# Substitutions in an antibody Fv against endoribonuclease YbeY

Target, endoribonuclease YbeY from the Terrabacteria group: MEITVNNVQQKVELSFDYEELIKKCVEEVCRREKVPDNCKVGITLMDDEGIRLLNRDFRGIDDPTDVLSFSAMERVEEEPEIFYQNDDEGPLVLGDIVISVETAARQAEEYGHTMERELSFLVVHGMLHLLGYDHEDEISEQKMFSLQRDILNHLGILR

Starting Fv, numbered sequentially along each chain (H: heavy, L: light; target residues have no prefix): VH: QITLKESGPTLVKPTQTLTLTCTFSGFSASTNIYVISWIRQPPGKALEWLASIWYNGFKNNNPSLKSRLTVTKDTSKNQVVLTMTNMDPVDTATYYCARSPGFGLLGGAFDVWGQGTLVTVSS VL: DIQMTQSPSSLSTSVGDRVTITCRASQGISSNLAWYQQKPGKAPKLLIYAADNLQSGVASRFSGSGSGTDFTFTISSLQPEDVATYFCQQKNQAPLTFGQGTKLEIK

The predicted pose of the binder on its target:
């Protein structure tokens, strides 16, 4: 599993090892969901302005959001099991996750937990979206959030 | 084929403002996420990243120079413009524009470069 | 800011030799490292991205490895056209920063 983390924002100082944290979260989601070891995923940390412009362009919503997921495997969402990759083609790219660290910081304060916890939640949430989970109805929403909590509890990243 | 070309003055006096233009072509309209960056190289020294502007106007810059730098884009002309105030002889360098994808494994790496333009700051 | 330190600063070797250049980041950057070739009077050329991925159109004798803080660039068999300065660049966070370079020459 190859994980790249790009911090392109300069608004919020992250005073912890956020790369190691993000890597752990991605790896645990992939372990639990049995994602092949030869996969690639990108995580980009932005501010509210950066993610707002993407949210506008790709979701039609001209507001900041906490996380966006860009699946490289759109046709893969129609087929739950992915056999895209062969060994001579190189790694399978899952896609990219974009997180607003400004929104994450506000949400951490509002919800009364650490920035580490909030960032971990958003990474796990974005990863599950890349893997085809959604929460468009109440049942799928509860299932997805329950899975997110279970993953974070396993990693010892508690509220 | 994607190409970038820097244009602007090659000689600037101390305290003057430098304005450089990056003109790009060969970006097929089908991919809409790109980043244009300005990077300079003083003679015999390491490259220094100055600023980036994304296809949609999102910007970031080198904090050491932030008060001196402005980067803008003109989508209708396929141009990105760097403005750098209060030039000093230490700013003598070859100035490049370069492209990267915004995301993915190539994100933040510069896969296409202009040929560069040497800007000399001298009386 | 992340400091990128290359070693050696210069290297002189023979055609056909294996060349190894190292790059160290002052903090962890996972695989967020690129390698460039720059010939005199020319713009840099991307060779390797994300530590070990060969850019399209780049000869297979070039390779990269490493993660975290320690990275290696290798030319498996030096060719005459490989005379250049090579440098690394971290793409982990702004400000984006570059190594000082390694000048490669042929004896």
């Amino acid at each position: 599993m190859e994980i790249t983390v790009n911090n392109v924002q300069q608004k919020v100082e992250l005073s912890f090892d956020y790369e190691e944290l993000i890597k752990k979260c991605v790896e645990e989601v992939c372990r639990r969901e049995k994602v092949p070891d030869n996969c690639k995923v990108g995580i980009t940390l932005m501010d509210d302005e950066g993610i707002r412009l993407l949210n506008r362009d790709f979701r039609g919503i001209d507001d900041p959001t906490d996380v966006l997921s860009f699946s490289a495997m759109e046709r893969v969402e129609e087929e739950p099991e992915i056999f895209y990759q062969n060994d001579d083609e190189g790694p399978l790219v899952l896609g990219d996750i974009v997180i607003s660290v400004e929104t994450a910081a506000r949400q951490a304060e509002e919800y009364g937990h650490t920035m580490e916890r909030e960032l971990s939640f958003l990474v796990v949430h974005g990863m599950l979206h890349l893997l085809g989970y959604d929460h468009e109805d109440e049942i799928s929403e509860q299932k997805m959030f329950s899975l997110q909590r279970d993953i974070l509890n396993h990693l010892g990243i508690l509220r | 084929q994607i190409t970038l070309k820097e244009s602007g003055p090659t000689l600037v006096k101390p305290t003057q403002t430098l304005t450089l233009t990056c003109t790009f072509s060969g970006f097929s309209a089908s991919t809409n996420i790109y980043v244009i960056s300005w990077i300079r190289q003083p003679p015999g020294k390491a490259l220094e990243w100055l600023a980036s502007i994304w296809y949609n106007g999102f910007k970031n810059n080198n904090p050491s120079l932030k008060s001196r730098l402005t980067v803008t884009k003109d989508t209708s002309k396929n141009q990105v413009v760097l403005t750098m105030t209060n030039m000093d002889p230490v700013d003598t360098a070859t100035y490049y524009c370069a492209r990267s994808p915004g995301f993915g494994l190539l994100g933040g790496a510069f896969d296409v470069w202009g040929q560069g333009t040497l800007v000399t700051v001298s009386s | 800011d992340i400091q990128m330190t290359q070693s050696p600063s210069s290297l002189s070797t023979s055609v056909g030799d294996r060349v190894t250049i190292t790059c160290r980041a002052s903090q962890g950057i996972s695989s967020n490292l690129a390698w460039y070739q720059q010939k005199p009077g020319k713009a840099p050329k991307l060779l390797i991205y994300a530590a070990d991925n060969l850019q399209s159109g780049v000869a297979s004798r070039f390779s990269g490895s490493g993660s975290g803080t320690d990275f290696t660039f290798t030319i498996s068999s030096l060719q005459p056209e490989d005379v250049a300065t090579y440098f690394c660049q971290q793409k982990n966070q702004a400000p984006l920063t570059f190594g000082q370079g390694t000048k490669l020459e042929i004896k």

All structures and changes in binding described here are computed predictions, not measurements.

## The CDR-H3 tip and CDR-L3

Flagging H:Phe103Trp with H:Leu105Phe: predicted binding is probably indistinguishable from that of the starting Fv, which remains the current lead. H:Phe103 sits among Thr44, Leu54, Phe70, Asp96 and Val98. The larger indole gives up Thr44 and Asp96 and reaches the target's Phe58 and Ile82. H:Phe105 covers Glu2, Thr4 and Lys40 as leucine does, and takes over a backbone hydrogen bond to Asp96 from H:Gly104, which turns to Asn6. These exchanges seem to cancel.

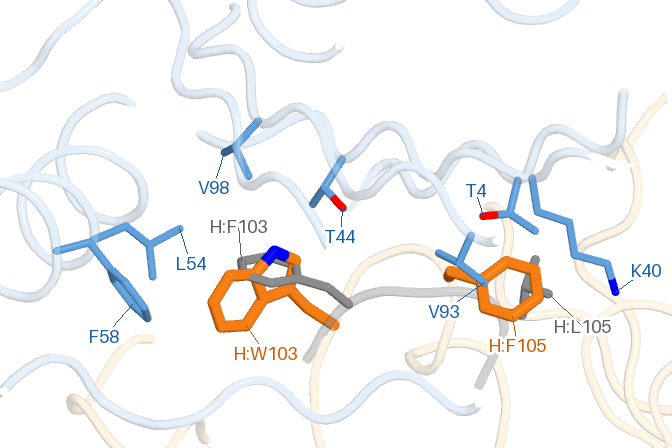
H:Phe103Trp and H:Leu105Phe near Thr4, Lys40, Leu54, Phe58 and Val98, with old side chains gray, new ones orange and target residues blue. Throughout, dashed lines are the polar contacts of just the one model drawn; only those that persist from model to model count as bonds in the text.

In complex with the target, the L:Asn92Ser, L:Gln93Asp mutant is predicted to lose much affinity. In the current lead, L:Asn92 pairs backbone to backbone with Asn7 and hydrogen-bonds to Glu19, while L:Gln93 rests against Asn7 and bonds to Tyr18. The mutant cannot be placed reliably. Shorter side chains may miss these partners, and aspartate may be repelled by Glu19.

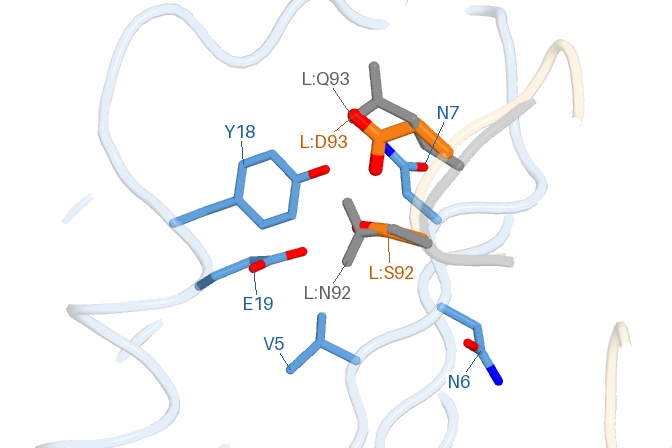
L:Asn92Ser and L:Gln93Asp laid onto the earlier design's pose, near Asn7, Tyr18 and Glu19.

## CDR-H2 and the light-chain loops

Entry note: the H:Asn56Tyr mutant is predicted to bind far less tightly than the current lead. The asparagine lies against Leu53 on a target helix. No trustworthy binding geometry emerges with tyrosine, so it is only an inference that the ring is too bulky this close to the helix.

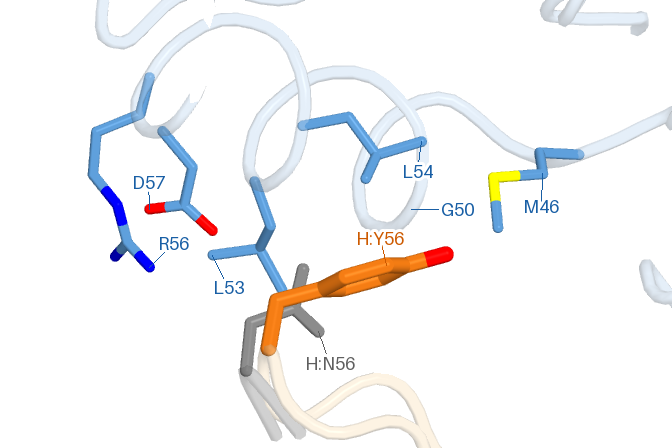
H:Asn56Tyr laid onto the earlier design's pose, near Leu53, Leu54 and Asp57.

Flagging L:Ser30Arg with L:Lys91Arg: predicted binding is probably far looser than the current lead's. The L:Ser30 backbone hydrogen-bonds to Glu19, and L:Lys91 only grazes Asn6. Arginine near a glutamate looks attractive, but the mutant's position on the target is uncertain. Crowding or repulsion from nearby Lys23 could contribute, and neither substitution can be singled out.

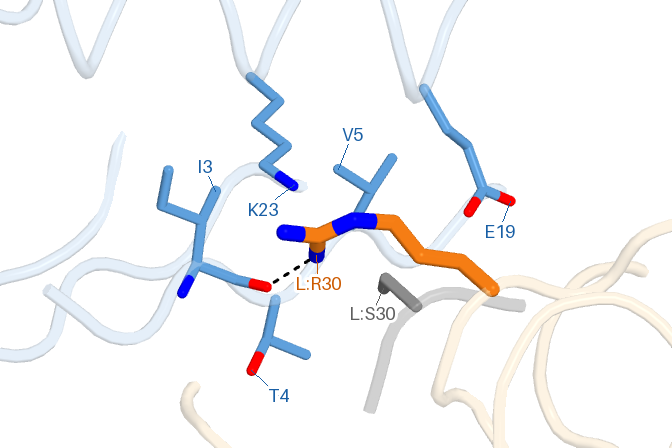
L:Ser30Arg, with Val5, Glu19 and Lys23.

For the bound Fv, H:Phe58Ser with L:Gly28Val is computed to be a strongly affinity-reducing change. H:Phe58 lies across Met46, Asp47 and Gly50, whereas L:Gly28 just brushes Glu19. The mutant yields no dependable model of the complex. Serine would leave the ring's patch uncovered, and valine could strain a loop built around glycine, so either may be responsible.

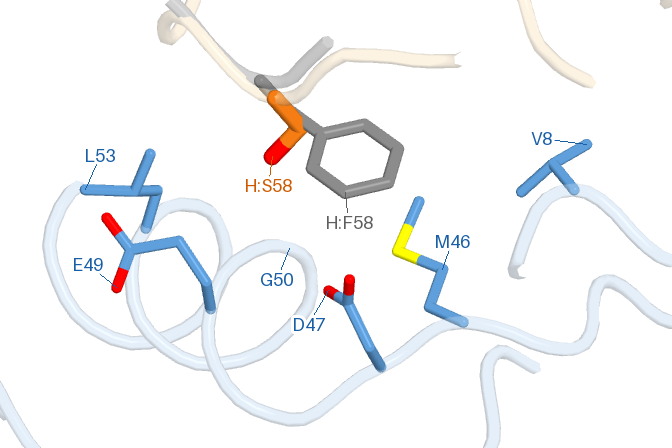
H:Phe58Ser, with Met46, Asp47 and Gly50.

Entry note: the L:Asp52Ser mutant is expected to bind about as tightly as the current lead. The aspartate sits close to the similarly charged Glu2. Serine removes that charge and hardly meets Glu2, while L:Asn32 gains a hydrogen bond to Glu19. The repulsion apparently costs little, perhaps because water screens it. The starting Fv stays in place.

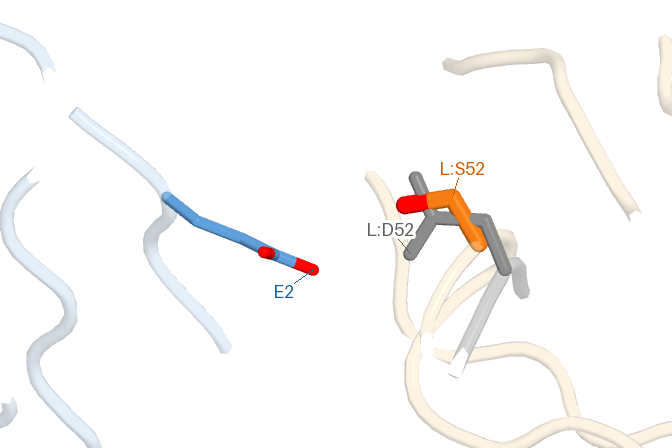
L:Asp52Ser beside Glu2.

Flagging H:Phe58Tyr: predicted binding is probably tighter than the current lead's. The ring keeps its contacts with Met46, Asp47 and Gly50, extends to Glu49 and now hydrogen-bonds to Asp47. Glycine leaves room for a flat ring against a helix, and the added hydroxyl plausibly suits the acidic edge of this patch. This mutant becomes the current lead.

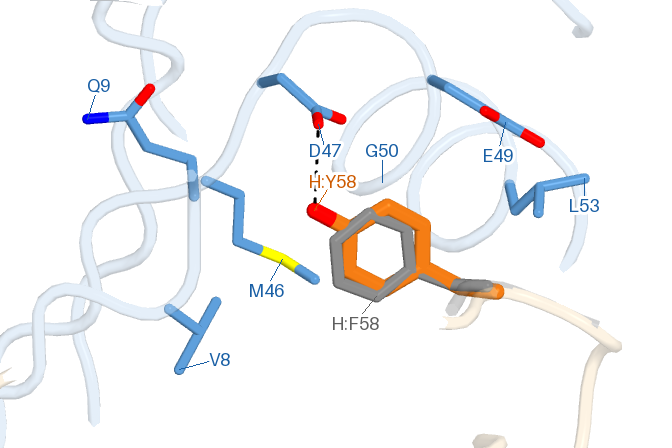
H:Phe58Tyr, with Met46, Asp47, Glu49 and Gly50.

In the complex, H:Asn56Met with H:Tyr58Phe is predicted to reduce affinity sharply. Methionine keeps the Leu53 contact and adds Leu54. Phenylalanine still touches Asp47 and Gly50 but loses Met46, Glu49 and the hydrogen bond, and H:Tyr55 no longer rests against Asp57. Removing the hydroxyl probably explains part of the drop, while methionine's share is not isolated. H:Asn56 and H:Tyr58 stay.

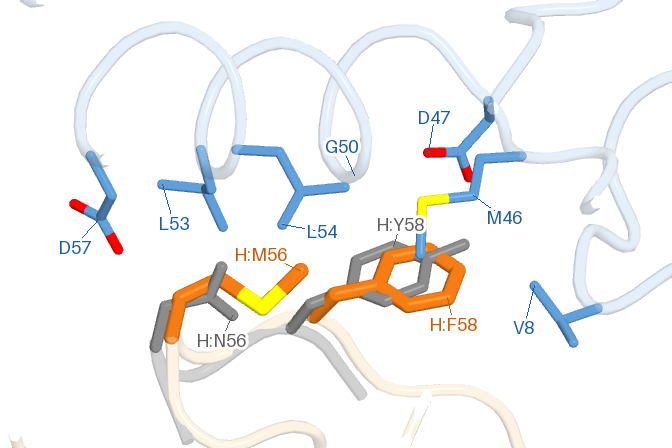
H:Tyr58Phe and H:Asn56Met, with Met46, Asp47, Gly50, Leu53 and Leu54.

## Around target residues Asn6 to Gln10

Entry note: the L:Ala94Leu, L:Leu96Tyr mutant is predicted to bind more tightly than the current lead. L:Leu94 preserves alanine's backbone pairing with Asn7 and its contact with Gln10, and also reaches the nonpolar Val8. L:Tyr96 hydrogen-bonds to Asn6, where leucine has no lasting partner. Elsewhere, the backbones of H:Thr31 and H:Ile33 pair with that of Glu81, and L:Ser30 loses its bond to Glu19. Both longer side chains may help by spanning gaps to the target, and they are carried forward together.

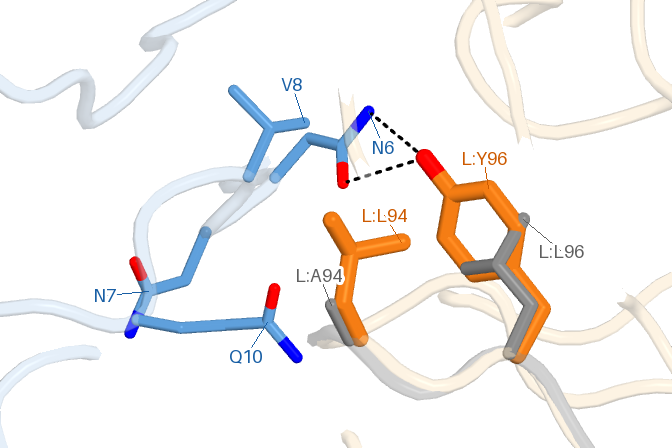
L:Ala94Leu and L:Leu96Tyr, with Asn6, Asn7, Val8 and Gln10.

Flagging H:Trp54Phe: modelled binding is probably looser than the current lead's. Tryptophan bridges Val8 and Met46, whereas phenylalanine reaches only Met46. H:Phe103 also loses a contact with Ile82. The indole's full breadth seems necessary to cover this hydrophobic patch, and H:Trp54 is retained.

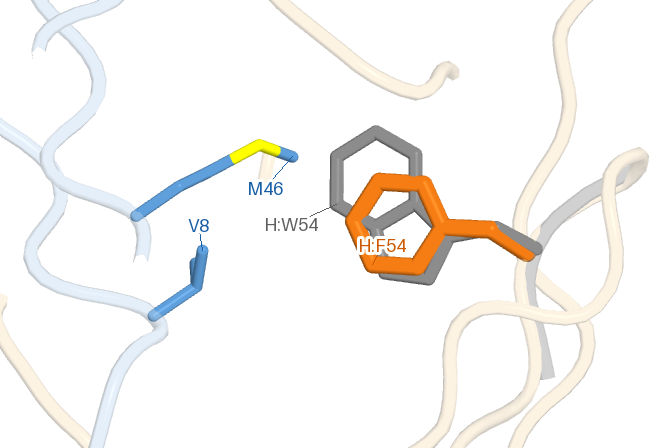
H:Trp54Phe, with Val8 and Met46.

## The flanks of CDR-H3 and CDR-H2

For the Fv bound to YbeY, H:Arg99Tyr with H:Gly107Ser is predicted to be an affinity-enhancing change. The arginine only skims Phe83, and tyrosine makes no persistent target contact. Serine, like glycine, just brushes Asn6. Further away, H:Phe103 gains Phe70 and loses Thr44, L:Ser30 meets Glu19, L:Gln93 meets Asn7, and the backbone bonds to Glu81 disappear. Direct contacts do not explain the gain, which may come from a change in loop shape. Both substitutions enter the current lead.

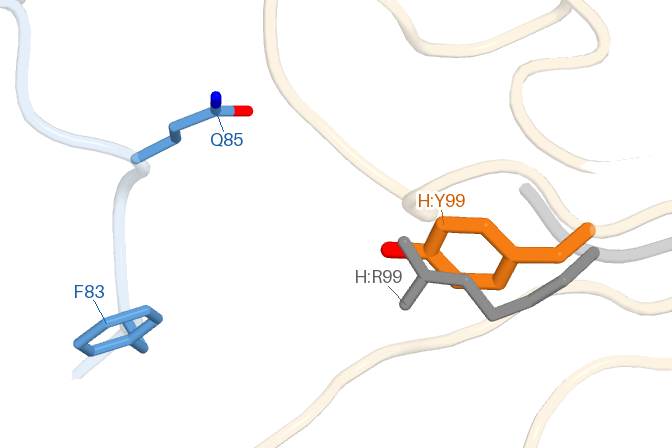
H:Arg99Tyr, with Phe83 and Gln85.

Entry note: the H:Asn61Tyr mutant is computed to bind about as tightly as the current lead. The asparagine's backbone hydrogen bond to Gln10 gives way to a glancing contact. That bond appears to contribute little, and the ring finds nothing to cover. The substitution is not kept.

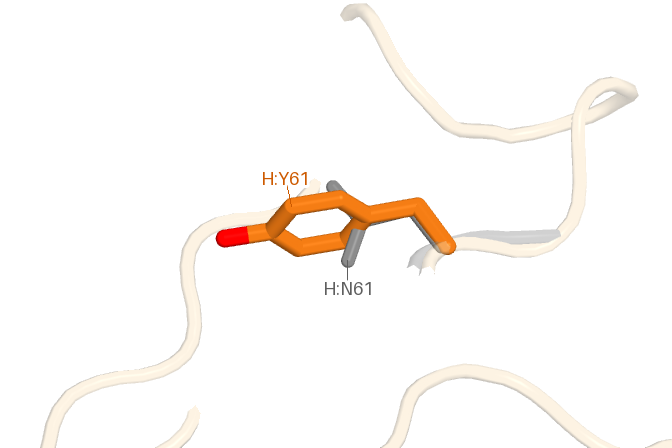
H:Asn61Tyr, with no target residue close enough to be drawn.

## The heavy-chain aromatics, CDR-L1 and CDR-L2

Flagging H:Tyr58Lys with H:Phe103Leu: predicted binding is probably far looser than the current lead's. Lysine forms salt bridges with Asp47 and Glu49 but gives up the ring's contact with Met46. Leucine keeps Phe70, Asp96 and Val98 and adds Thr44, while losing Leu54 and Ile82. The hydrogen bond that H:Asn56 makes to Asp57 in the current lead also goes. The new charge pairs apparently cannot repay the lost aromatic packing, though the cost cannot be divided between the sites.

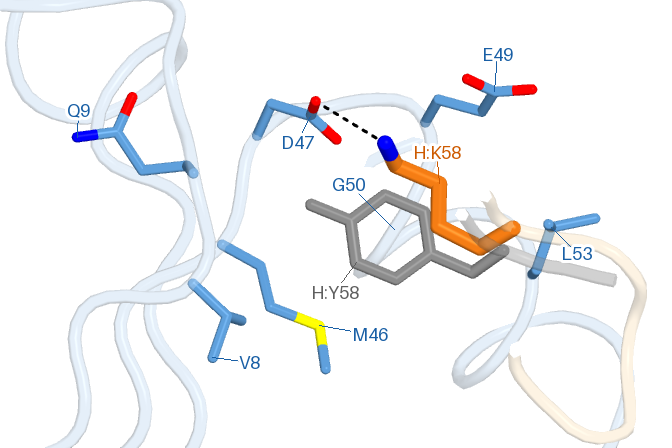
H:Tyr58Lys, with Met46, Asp47, Glu49 and Gly50.

In complex with the target, the H:Phe103Tyr, L:Asn32Leu mutant is expected to have greatly reduced affinity. Tyrosine hydrogen-bonds to the Phe83 backbone and keeps Ile82 and Asp96, but leaves Leu54, Phe70 and Val98. L:Asn32 touches Val5 and bonds to its backbone, whereas leucine only leans on Glu19. The bonds from L:Gln93 to Tyr18 and L:Tyr96 to Asn6 are lost too. The hydroxyl may draw the ring from its pocket, leucine may unsettle the light chain's polar contacts, or both.

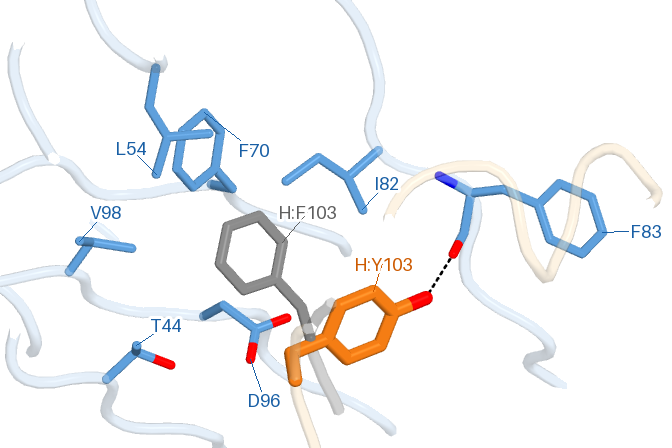
H:Phe103Tyr, with Leu54, Phe70, Ile82, Phe83, Asp96 and Val98.

Entry note: the L:Ala50Thr mutant is predicted to bind about as tightly as the current lead. Alanine makes marginal contact with Thr4, and threonine adds an equally faint one with Glu2. L:Asn32 and L:Lys91 gain hydrogen bonds to Thr4, which may merely replace bonds to water. L:Ala50 stays.

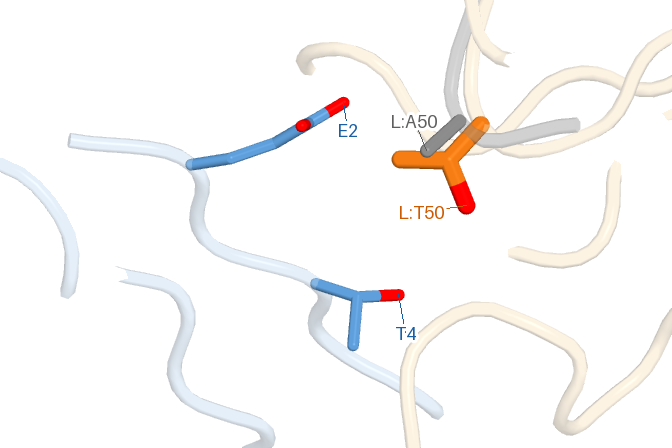
L:Ala50Thr, with Glu2 and Thr4.

## The whole interface

The best design carries H:Phe58Tyr, H:Arg99Tyr, H:Gly107Ser, L:Ala94Leu and L:Leu96Tyr. It is predicted to bind far more tightly than the starting Fv, and its interface is modelled with confidence.

Final Fv: VH: QITLKESGPTLVKPTQTLTLTCTFSGFSASTNIYVISWIRQPPGKALEWLASIWYNGYKNNNPSLKSRLTVTKDTSKNQVVLTMTNMDPVDTATYYCAYSPGFGLLSGAFDVWGQGTLVTVSS VL: DIQMTQSPSSLSTSVGDRVTITCRASQGISSNLAWYQQKPGKAPKLLIYAADNLQSGVASRFSGSGSGTDFTFTISSLQPEDVATYFCQQKNQLPYTFGQGTKLEIK

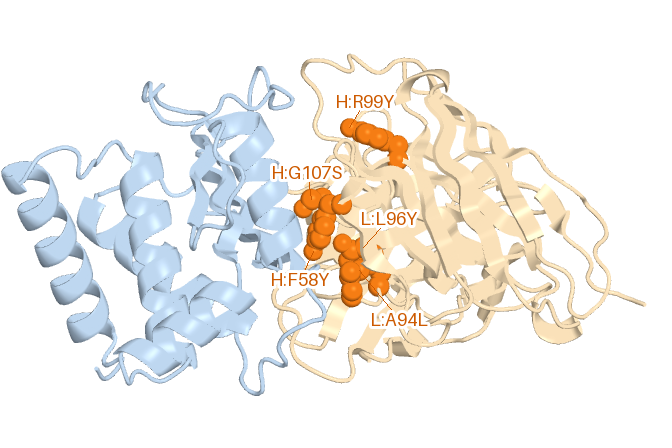
The final complex, with the target pale blue, the binder pale orange and side chains that differ from the start as orange spheres.

On the heavy chain, the predictions favor aromatic residues matched to their patches: tryptophan at H:54 across Val8 and Met46, tyrosine at H:58 over Gly50 with a hydrogen bond to Asp47, and phenylalanine at H:103 among Leu54, Phe70 and Val98. Tryptophan at H:103 is tolerated alongside H:Phe105. Compact asparagine suits H:56. H:Tyr99 and H:Ser107 are favored as a pair despite making little direct contact.

On the light chain, they favor keeping the amides of L:Asn32, L:Asn92 and L:Gln93 near Val5, Asn7 and Tyr18, with L:Leu94 and L:Tyr96 together reaching Val8 and Asn6. The substitutions tried at H:61, L:50 and L:52 make little difference.

The predictions argue most directly against tyrosine at H:56 and a smaller ring at H:54. Paired substitutions also caution against removing the rings at H:58 or H:103, even in exchange for salt bridges, and against a hydroxyl at H:103, arginines at L:30 and L:91, or an acid at L:93.